# Minibinder substitutions against a Devosia N-acetyltransferase domain

The target was an N-acetyltransferase domain-containing protein from an unclassified Devosia, and the binder was an 81-residue minibinder.

Target sequence: MLIRPHARADADAIADILAAGWKQAYSQFMPRGFLAPRIDPAYRRAEIAEWLDDEFEPDTEALFVAEDENGIAGFIHMAMGDKGDVGAAGHVSLLYVDPDSQRRGIGRALLAEGVRWLAGKSPGPLALSAYADNPHRFAYAALGGIEAKRVRHGIDGTDVESVIYLWPDPSVLSG

Starting binder sequence: GKEEVIEYYSKKFEEIKELAKKDAKEAFEKLRKLMKELKKVGKKSEEEREVYKEFALKFIKFIFSNESMRHLWMERMGPAM

Co-folded model of the target and the binder:
């Protein structure tokens, strides 16, 4: 398995993983109307293509992919900025592993790479948000993430909550 | 030149910051459009690329210094799984 910076050709694989991850993790609590486009691969492919072509900025963001013999198995999107207003130097914006490739340490490997990028750009604490009802989020606590804050979102009349995890010293993640 | 590009985009950015006090959603969308425009300008020369890089940092810092813009970023980009 190889962790590397994204290439434009990875866009469809990234979009497909994002759609599949949303379907796997959020279908039990996210409002149907909000969820529907976000689990649709065609919608996500258009969204990711536009984002990569028009908005992605490598000076303040990074996108890494995990690649194995079968293709792209996961990705992480890192950005500078204090997500959640918790004192972070940067944050994990997106972290998704293909449902068929989970429990192989891919998420941990992607996170380690993201941490190394942030350390080179702006050393300091790392933030990550996850929906409170997402059962996958307990992995972040197991990796030493401290619950620093909760943020509430009104999504289509449903109250959806995010947990903001903080690593004051994120080097514990990069080894 | 470089100074004219900096002055123009600085003025636009200040207008967006003022707008954010009244309508954060519209300001967020205008900021995204300004970044797209400036990215195209930055492809014209290395000098203009450096101007674009400077503003990219300013834009990200502004987003995360403003509660409403931070919330809009979180809603658009989504959470980690």
């Amino acid at each position: 398995m190889l962790i590397r910076p994204h290439a434009r050709a990875d866009a469809d694989a990234i979009a497909d993983i994002l759609a599949a991850g949303w379907k796997q993790a959020y279908s039990q609590f996210m409002p149907r109307g909000f969820l529907a486009p976000r689990i649709d691969p065609a919608y996500r492919r258009a969204e990711i293509a536009e984002w990569l072509d028009d908005e992605f900025e490598p000076d303040t963001e990074a996108l890494f992919v995990a690649e194995d013999e079968n293709g792209i198995a996961g990705f992480i999107h890192m950005a500078m900025g204090d997500k959640g207003d918790v004192g972070a130097a940067g944050h994990v914006s997106l972290l998704y592993v293909d449902p068929d490739s989970q429990r192989r340490g891919i998420g941990r490997a992607l996170l380690a790479e993201g941490v190394r990028w942030l350390a080179g750009k702006s050393p300091g604490p790392l933030a990550l948000s996850a929906y409170a009802d997402n059962p996958h989020r307990f992995a972040y606590a197991a990796l030493g993430g401290i619950e620093a804050k909760r943020v509430r979102h009104g999504i289509d009349g449903t109250d959806v909550e995010s947990v903001i995890y903080l690593w004051p010293d994120p080097s514990v993640l990069s080894g | 030149g470089k100074e004219e590009v900096i002055e123009y985009y600085s003025k636009k950015f200040e207008e967006i910051k003022e707008l954010a006090k009244k309508d954060a959603k519209e300001a967020f969308e205008k900021l995204r459009k300004l970044m797209k425009e400036l990215k195209k300008v930055g492809k014209k020369s290395e000098e203009e690329r450096e101007v674009y890089k400077e503003f990219a940092l300013k834009f990200i810092k502004f987003i995360f210094s403003n509660e409403s813009m931070r919330h809009l970023w979180m809603e658009r980009m989504g959470p980690a799984m």

In the starting model, binder helices 2 and 3 faced an acidic stretch of the target that included E50, D54, E55, E57 and D59. Helices 3 and 4 met the target's W51, H91 and residues 80 to 85. The binder's C-terminal tail lay among target Y26, L95, Y96 and L128 to Y131.

All structures and binding outcomes here were computer predictions, not measurements. Each trial made one substitution in the parent sequence, meaning the best design up to that point.

## Trial 1: A80Q

Binder A80, in the tail, rested against target L128, and its backbone hydrogen-bonded to target Y26 and S129. The A80Q variant was predicted to lose a great deal of affinity and was dropped.

It could not be placed on the target with confidence. One possible explanation was that a larger side chain did not fit here without disturbing the tail's backbone bonds.

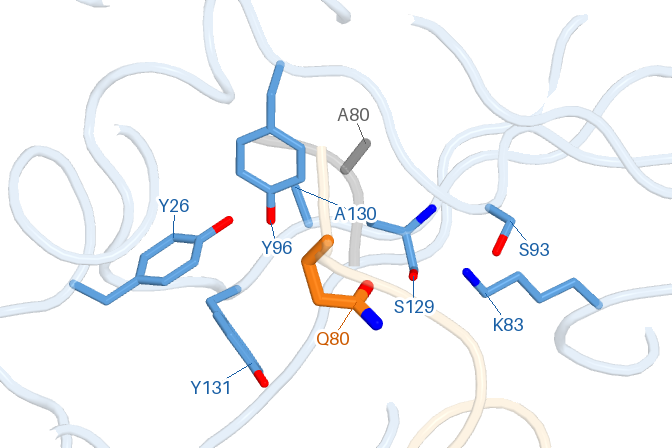
A80Q overlaid on the parent's pose, with the old side chain in gray, the new one in orange and target residues, including Y26, Y96 and S129, in blue. Throughout, dashed lines are the polar contacts of just the one model drawn; the text counts only contacts that most of the models share.

## Trial 2: A56R

Binder A56, on helix 3, lay against target E57. With A56R, predicted binding moved neither up nor down appreciably, and the parent sequence stayed.

The arginine formed a salt bridge with target E61 and hydrogen bonds to target T60 and the E55 backbone. Elsewhere, binder L57 lost its contact with target M80, and binder G78 its bond to target K83. The gains and losses may have cancelled.

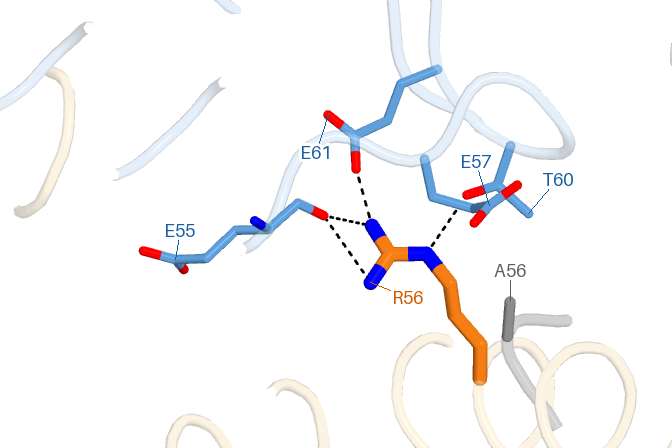
A56R with target E55, E57, T60 and E61.

## Trial 3: R76H

Binder R76, on helix 4, formed a salt bridge with target E55. Judged against the parent sequence, the R76H variant's predicted hold was looser, and it was set aside.

No reliable pose emerged. Histidine is shorter than arginine and mostly uncharged at neutral pH, so it probably could not replace the charge pairing.

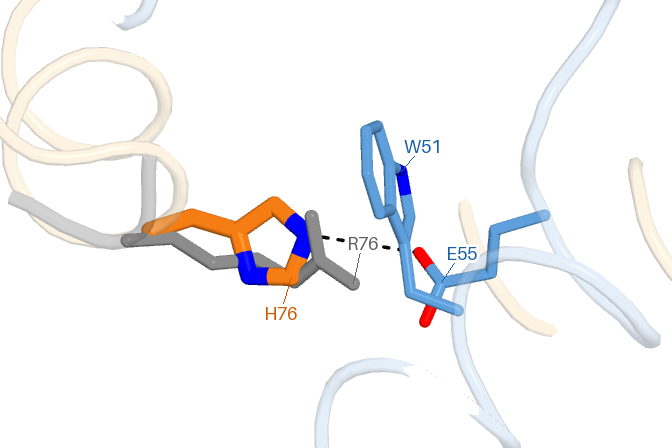
R76H with target W51 and E55.

## Trial 4: Y52K

Binder Y52, on helix 3, leaned on target E57 and hydrogen-bonded to it. Y52K was a probable improvement in predicted binding, and the variant became the parent sequence.

The lysine formed salt bridges with target E57 and D59, and binder I60 gained contact with target M80. Binder K36, R49 and R70 lost their salt bridges. A flexible positive side chain between neighboring carboxylates apparently suited this spot well enough to outweigh those losses.

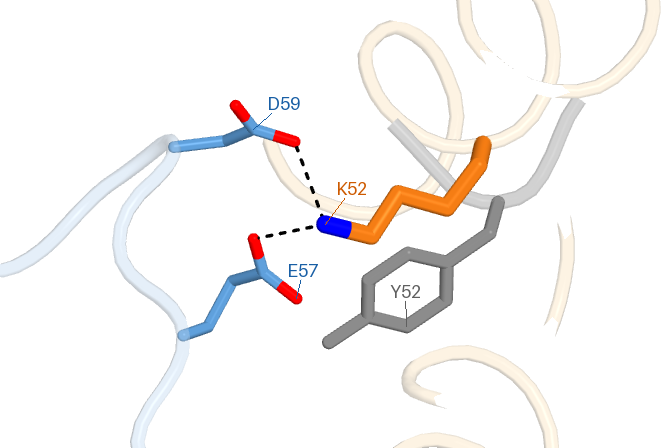
Y52K with target E57 and D59.

## Trial 5: L57D

Binder L57, on helix 3, sat against target M80. The computed effect of L57D was a much looser hold, so the leucine stayed.

The variant's position on the target was uncertain. Aspartate would have removed a hydrophobic contact and brought negative charge toward an already acidic surface, and either could have been costly.

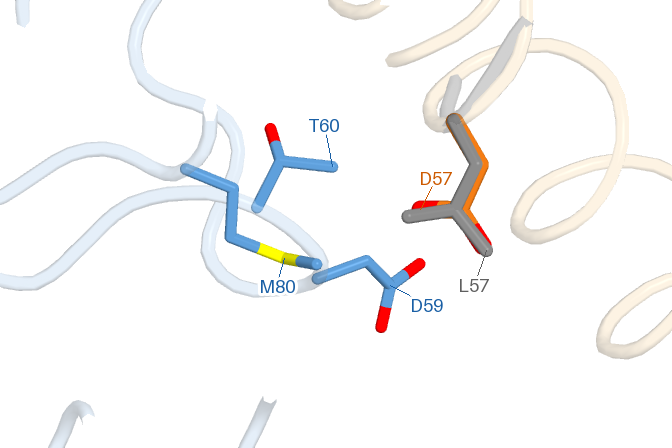
L57D overlaid on the parent's pose, with target D59, T60 and M80.

## Trial 6: I60E

Binder I60, a turn further along helix 3, touched target T60 and M80. The I60E variant lost much of its predicted affinity and was not kept.

The model offered no dependable pose. Burying a carboxylate costs it its surrounding water, and the methionine and threonine here probably offered little in return.

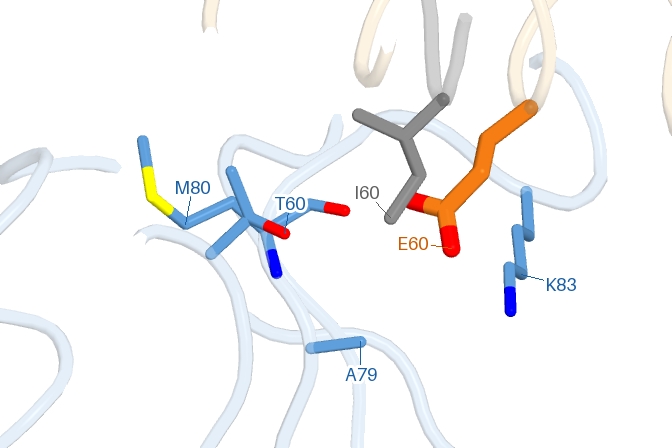
I60E with target T60, A79, M80 and K83.

## Trial 7: W73R

Binder W73, on helix 4, only grazed target E61, A79, H91 and S93. For W73R, the direction of predicted binding was downward, and the parent sequence was retained.

The arginine made a salt bridge with target E61, while binder F64 lost contact with target D82. The contacts did not clearly explain the decline. The tryptophan's bulk may have filled space or supported neighboring binder residues.

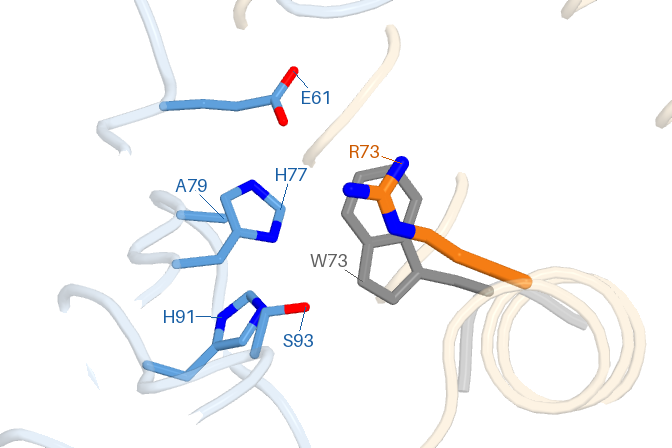
W73R with target E61, H77, A79, H91 and S93.

## Trial 8: R32Y

Binder R32, on helix 2, formed a salt bridge with target E55. Compared with the parent sequence, the R32Y variant had a far looser predicted hold and was discarded.

It did not settle into a trustworthy pose. Tyrosine can donate a hydrogen bond but has no positive charge, which this acidic patch seemed to need.

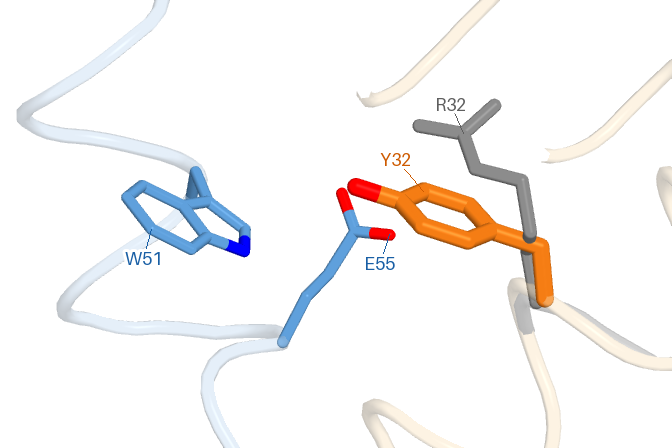
R32Y overlaid on the parent's pose, with target W51 and E55.

## Trial 9: M81A

Binder M81, the last residue, contacted target G21, A25, Y96 and H136, with backbone hydrogen bonds to target L95 and Y140. M81A was a probable wash for predicted binding, and the methionine stayed.

Alanine gave up the contacts with target G21, A25 and H136 but still touched Y96 and kept the backbone bonds. This suggested that the position contributed mainly through its backbone.

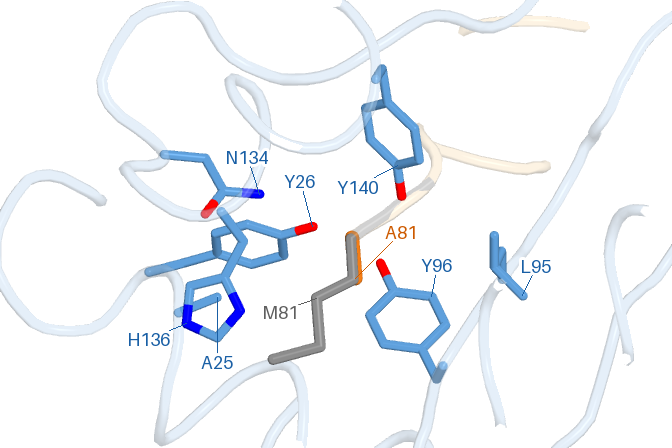
M81A with target A25, L95, Y96, H136 and Y140.

## Trial 10: P79A

Binder P79, in the tail, lay against target A130 and Y131, and its backbone hydrogen-bonded to target Y96. P79A tightened the modelled hold and was carried forward alongside Y52K.

Alanine kept the same contacts. Next to it, binder A80 gained contact with target Y140, and the backbone bond of binder M81 switched from target Y140 to N134. Removing the proline ring may have freed the tail to settle more comfortably.

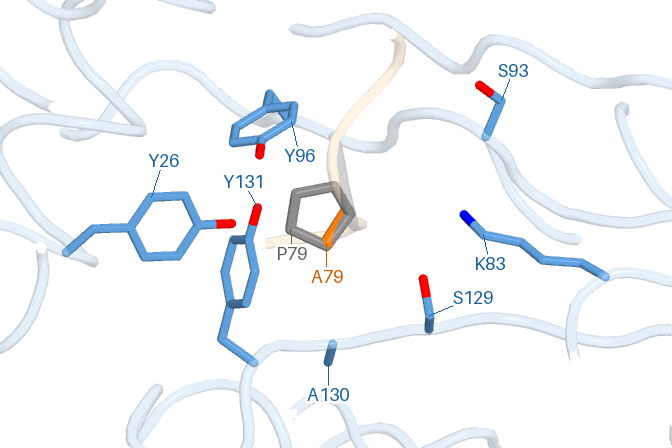
P79A with target Y96, S129, A130 and Y131.

## Trial 11: M74F

Binder M74, on helix 4, rested on target K83. The M74F variant was predicted to lose affinity by a wide margin and was dropped.

Phenylalanine still touched target K83 and also reached S129 and H153, so the contacts did not account for the loss. A rigid ring may have fitted less well than methionine's flexible chain.

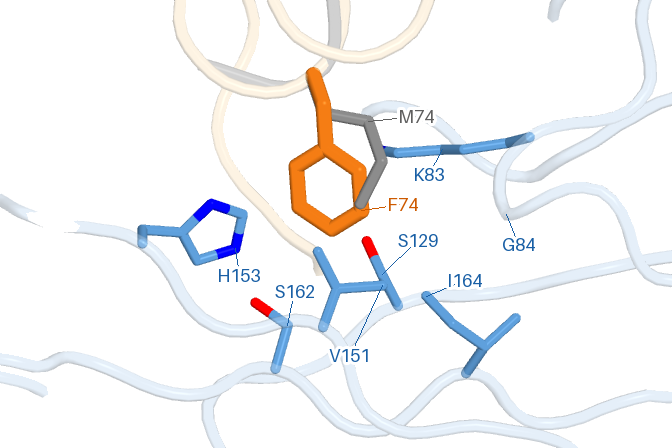
M74F with target K83, S129 and H153.

## Trial 12: R76Y

Binder R76 still formed its salt bridge with target E55. With R76Y, predicted binding went sharply downward, and the arginine was kept.

Tyrosine hydrogen-bonded to target E55, and binder A80 lost contact with target Y140. Together with R76H, this suggested that the position needed a long, positively charged side chain and that a neutral hydrogen bond was not enough.

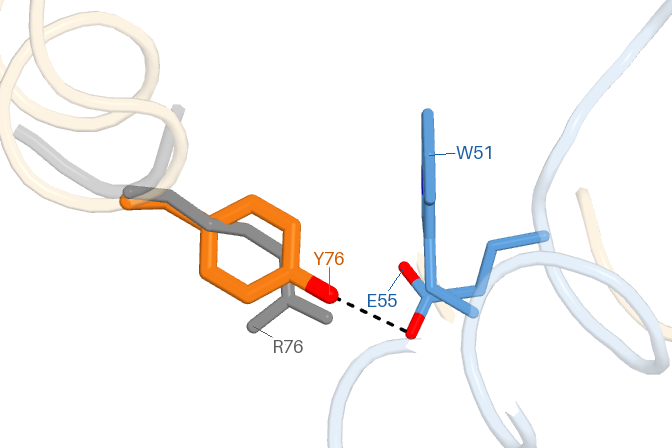
R76Y with target W51 and E55.

## Trial 13: A80F

Binder A80 now touched target L128 and Y140, with backbone bonds to target Y26 and S129. Against the parent sequence, the A80F variant's computed hold was looser, so it was not adopted.

The ring added contacts with target L94, L95 and A130. However, the backbone pairing with target S129 disappeared, as did the bond from binder A79 to target Y96. As with glutamine, extra bulk probably interfered with the placement of the tail.

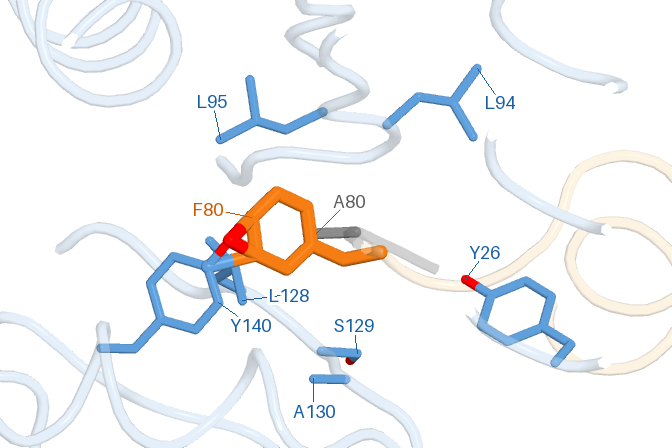
A80F with target Y26, L94, L95, L128, S129, A130 and Y140.

## Trial 14: K53R

Binder K53, on helix 3, lay against target D59. K53R amounted to a probable wash in predicted affinity, leaving the parent sequence unchanged.

Arginine kept the contact and added a salt bridge to target D59. Lysine already supplied a positive charge there, which may explain why the extra pairing added little.

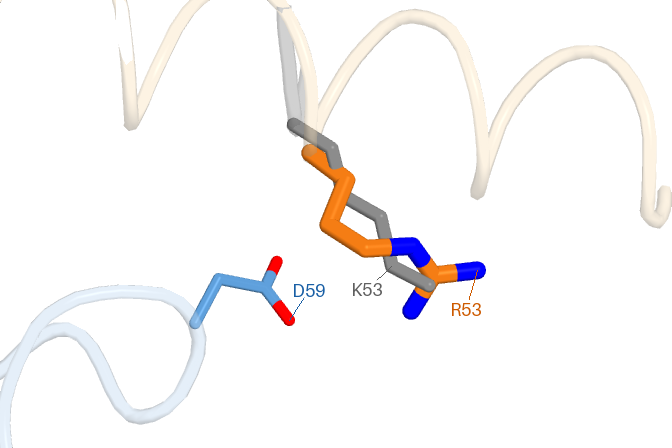
K53R with target D59.

## Trial 15: R70A

Binder R70, on helix 4, touched target G84 and D85, having lost its salt bridge to D85 when Y52K was introduced. R70A made the predicted hold much tighter and joined Y52K and P79A in the parent sequence.

Alanine only brushed target K83. On helix 2, binder R32 gained a salt bridge with target E50, and both R32 and binder M35 settled against target E55. Meanwhile, binder F64 lost contact with target G81 and D82, and binder A80 lost its bond to target Y26. Removing a long, unpaired side chain may have let the whole binder seat better against the acidic stretch.

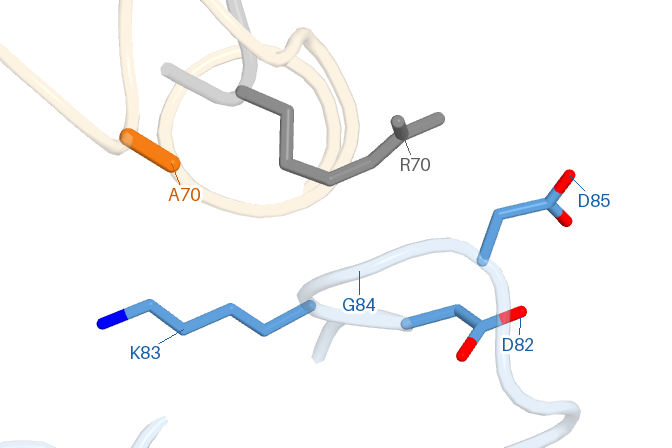
R70A with target D82, K83, G84 and D85.

## Trial 16: A56H

Binder A56 now made only slight contact with target E57 and T60. The A56H variant suffered a large loss of predicted affinity and was set aside.

No convincing pose was found. Arginine had been tolerated here in an earlier parent, so size alone was an unlikely cause. Histidine's ring sits close to the backbone and may have crowded the interface, without arginine's reach or charge to compensate.

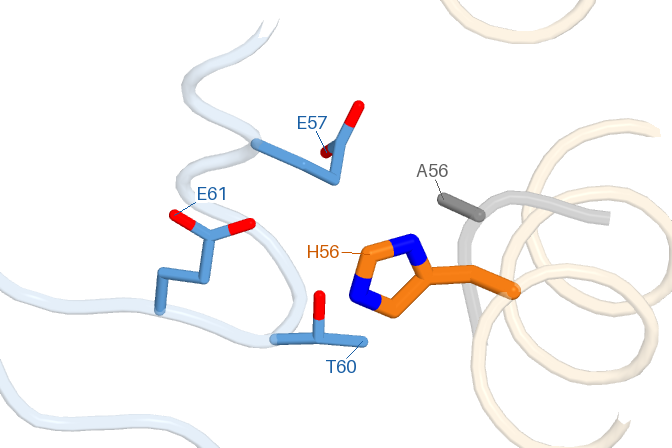
A56H with target E57, T60 and E61.

## Trial 17: A79E

Binder A79 touched target Y131 and kept the backbone bond to target Y96. A79E left predicted binding about level, and the alanine stayed.

Glutamate formed a salt bridge with target K83 and hydrogen bonds to target S129, S162 and the Y131 backbone. These may only have repaid the cost of taking the charge out of water. Like alanine, glutamate also left the backbone free of proline's constraint.

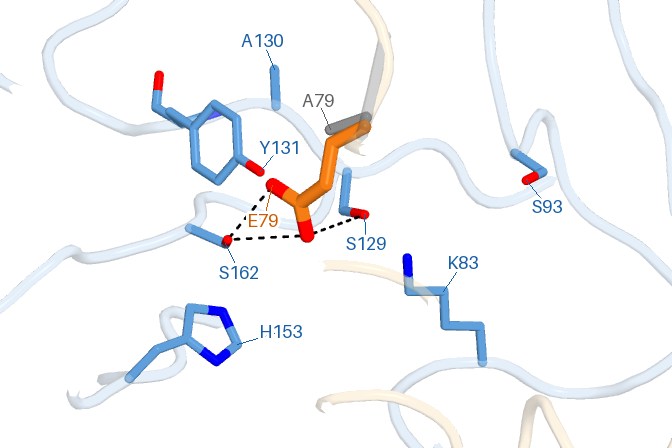
A79E with target K83, S129, Y131 and S162.

## Trial 18: E75S

Binder E75, on helix 4, lay against target F34, and its backbone hydrogen-bonded to target R38. Judged against the parent sequence, the E75S variant's predicted hold was neither firmer nor looser, and it was not carried forward.

Serine preserved both interactions, suggesting that neither depended on glutamate's charge or length.

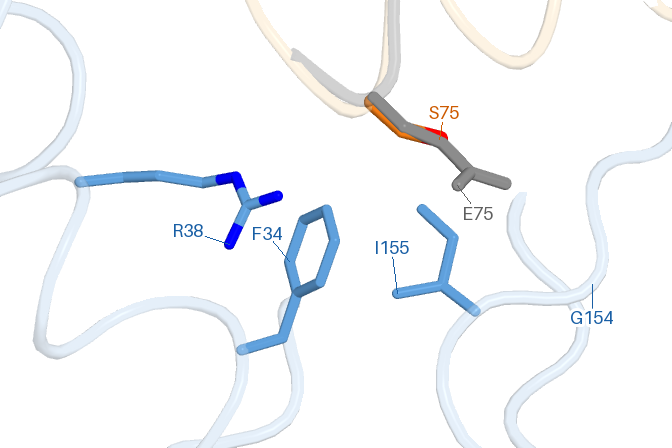
E75S with target F34 and R38.

## Final design: Y52K+P79A+R70A

The best design overall combined Y52K+P79A+R70A. It was predicted to bind far better than the starting design, and its interface was modelled with confidence.

Final binder sequence: GKEEVIEYYSKKFEEIKELAKKDAKEAFEKLRKLMKELKKVGKKSEEEREVKKEFALKFIKFIFSNESMAHLWMERMGAAM

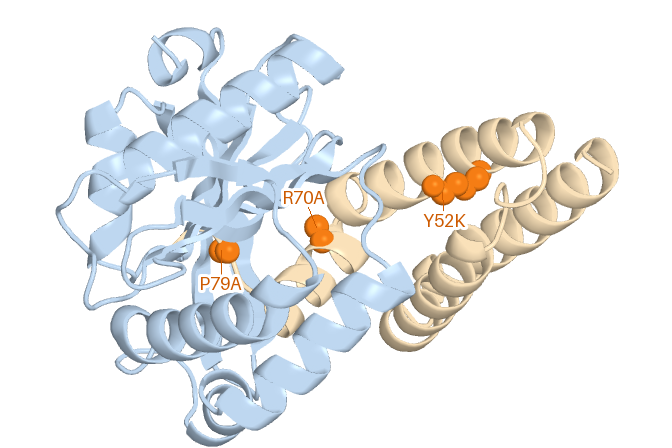
The final complex, with the target in pale blue, the binder in pale orange and the side chains that differ from the start as orange spheres.

## What this target wanted from a binder

The predictions favored positive charge facing the target's acidic stretch: arginine at binder positions 32 and 76 for target E55, and lysine at 52 for target E57. Neutral rings at 32 or 76 were unfavorable, while added salt bridges from 53 or 56 brought no clear gain.

They favored hydrophobic side chains at binder positions 57 and 60, near target T60 and M80, and strongly disfavored acidic ones. On helix 4, tryptophan was preferred to arginine at 73, methionine to phenylalanine at 74, and alanine to arginine at 70. Histidine at 56 was best avoided.

The binder's tail appeared to rely on backbone hydrogen bonds to target L95, Y96 and S129. The predictions favored replacing the proline at binder position 79, where alanine and glutamate fared alike, and keeping 80 small, while 75 and 81 tolerated shorter side chains. Throughout, extra contacts alone were a poor guide to predicted binding.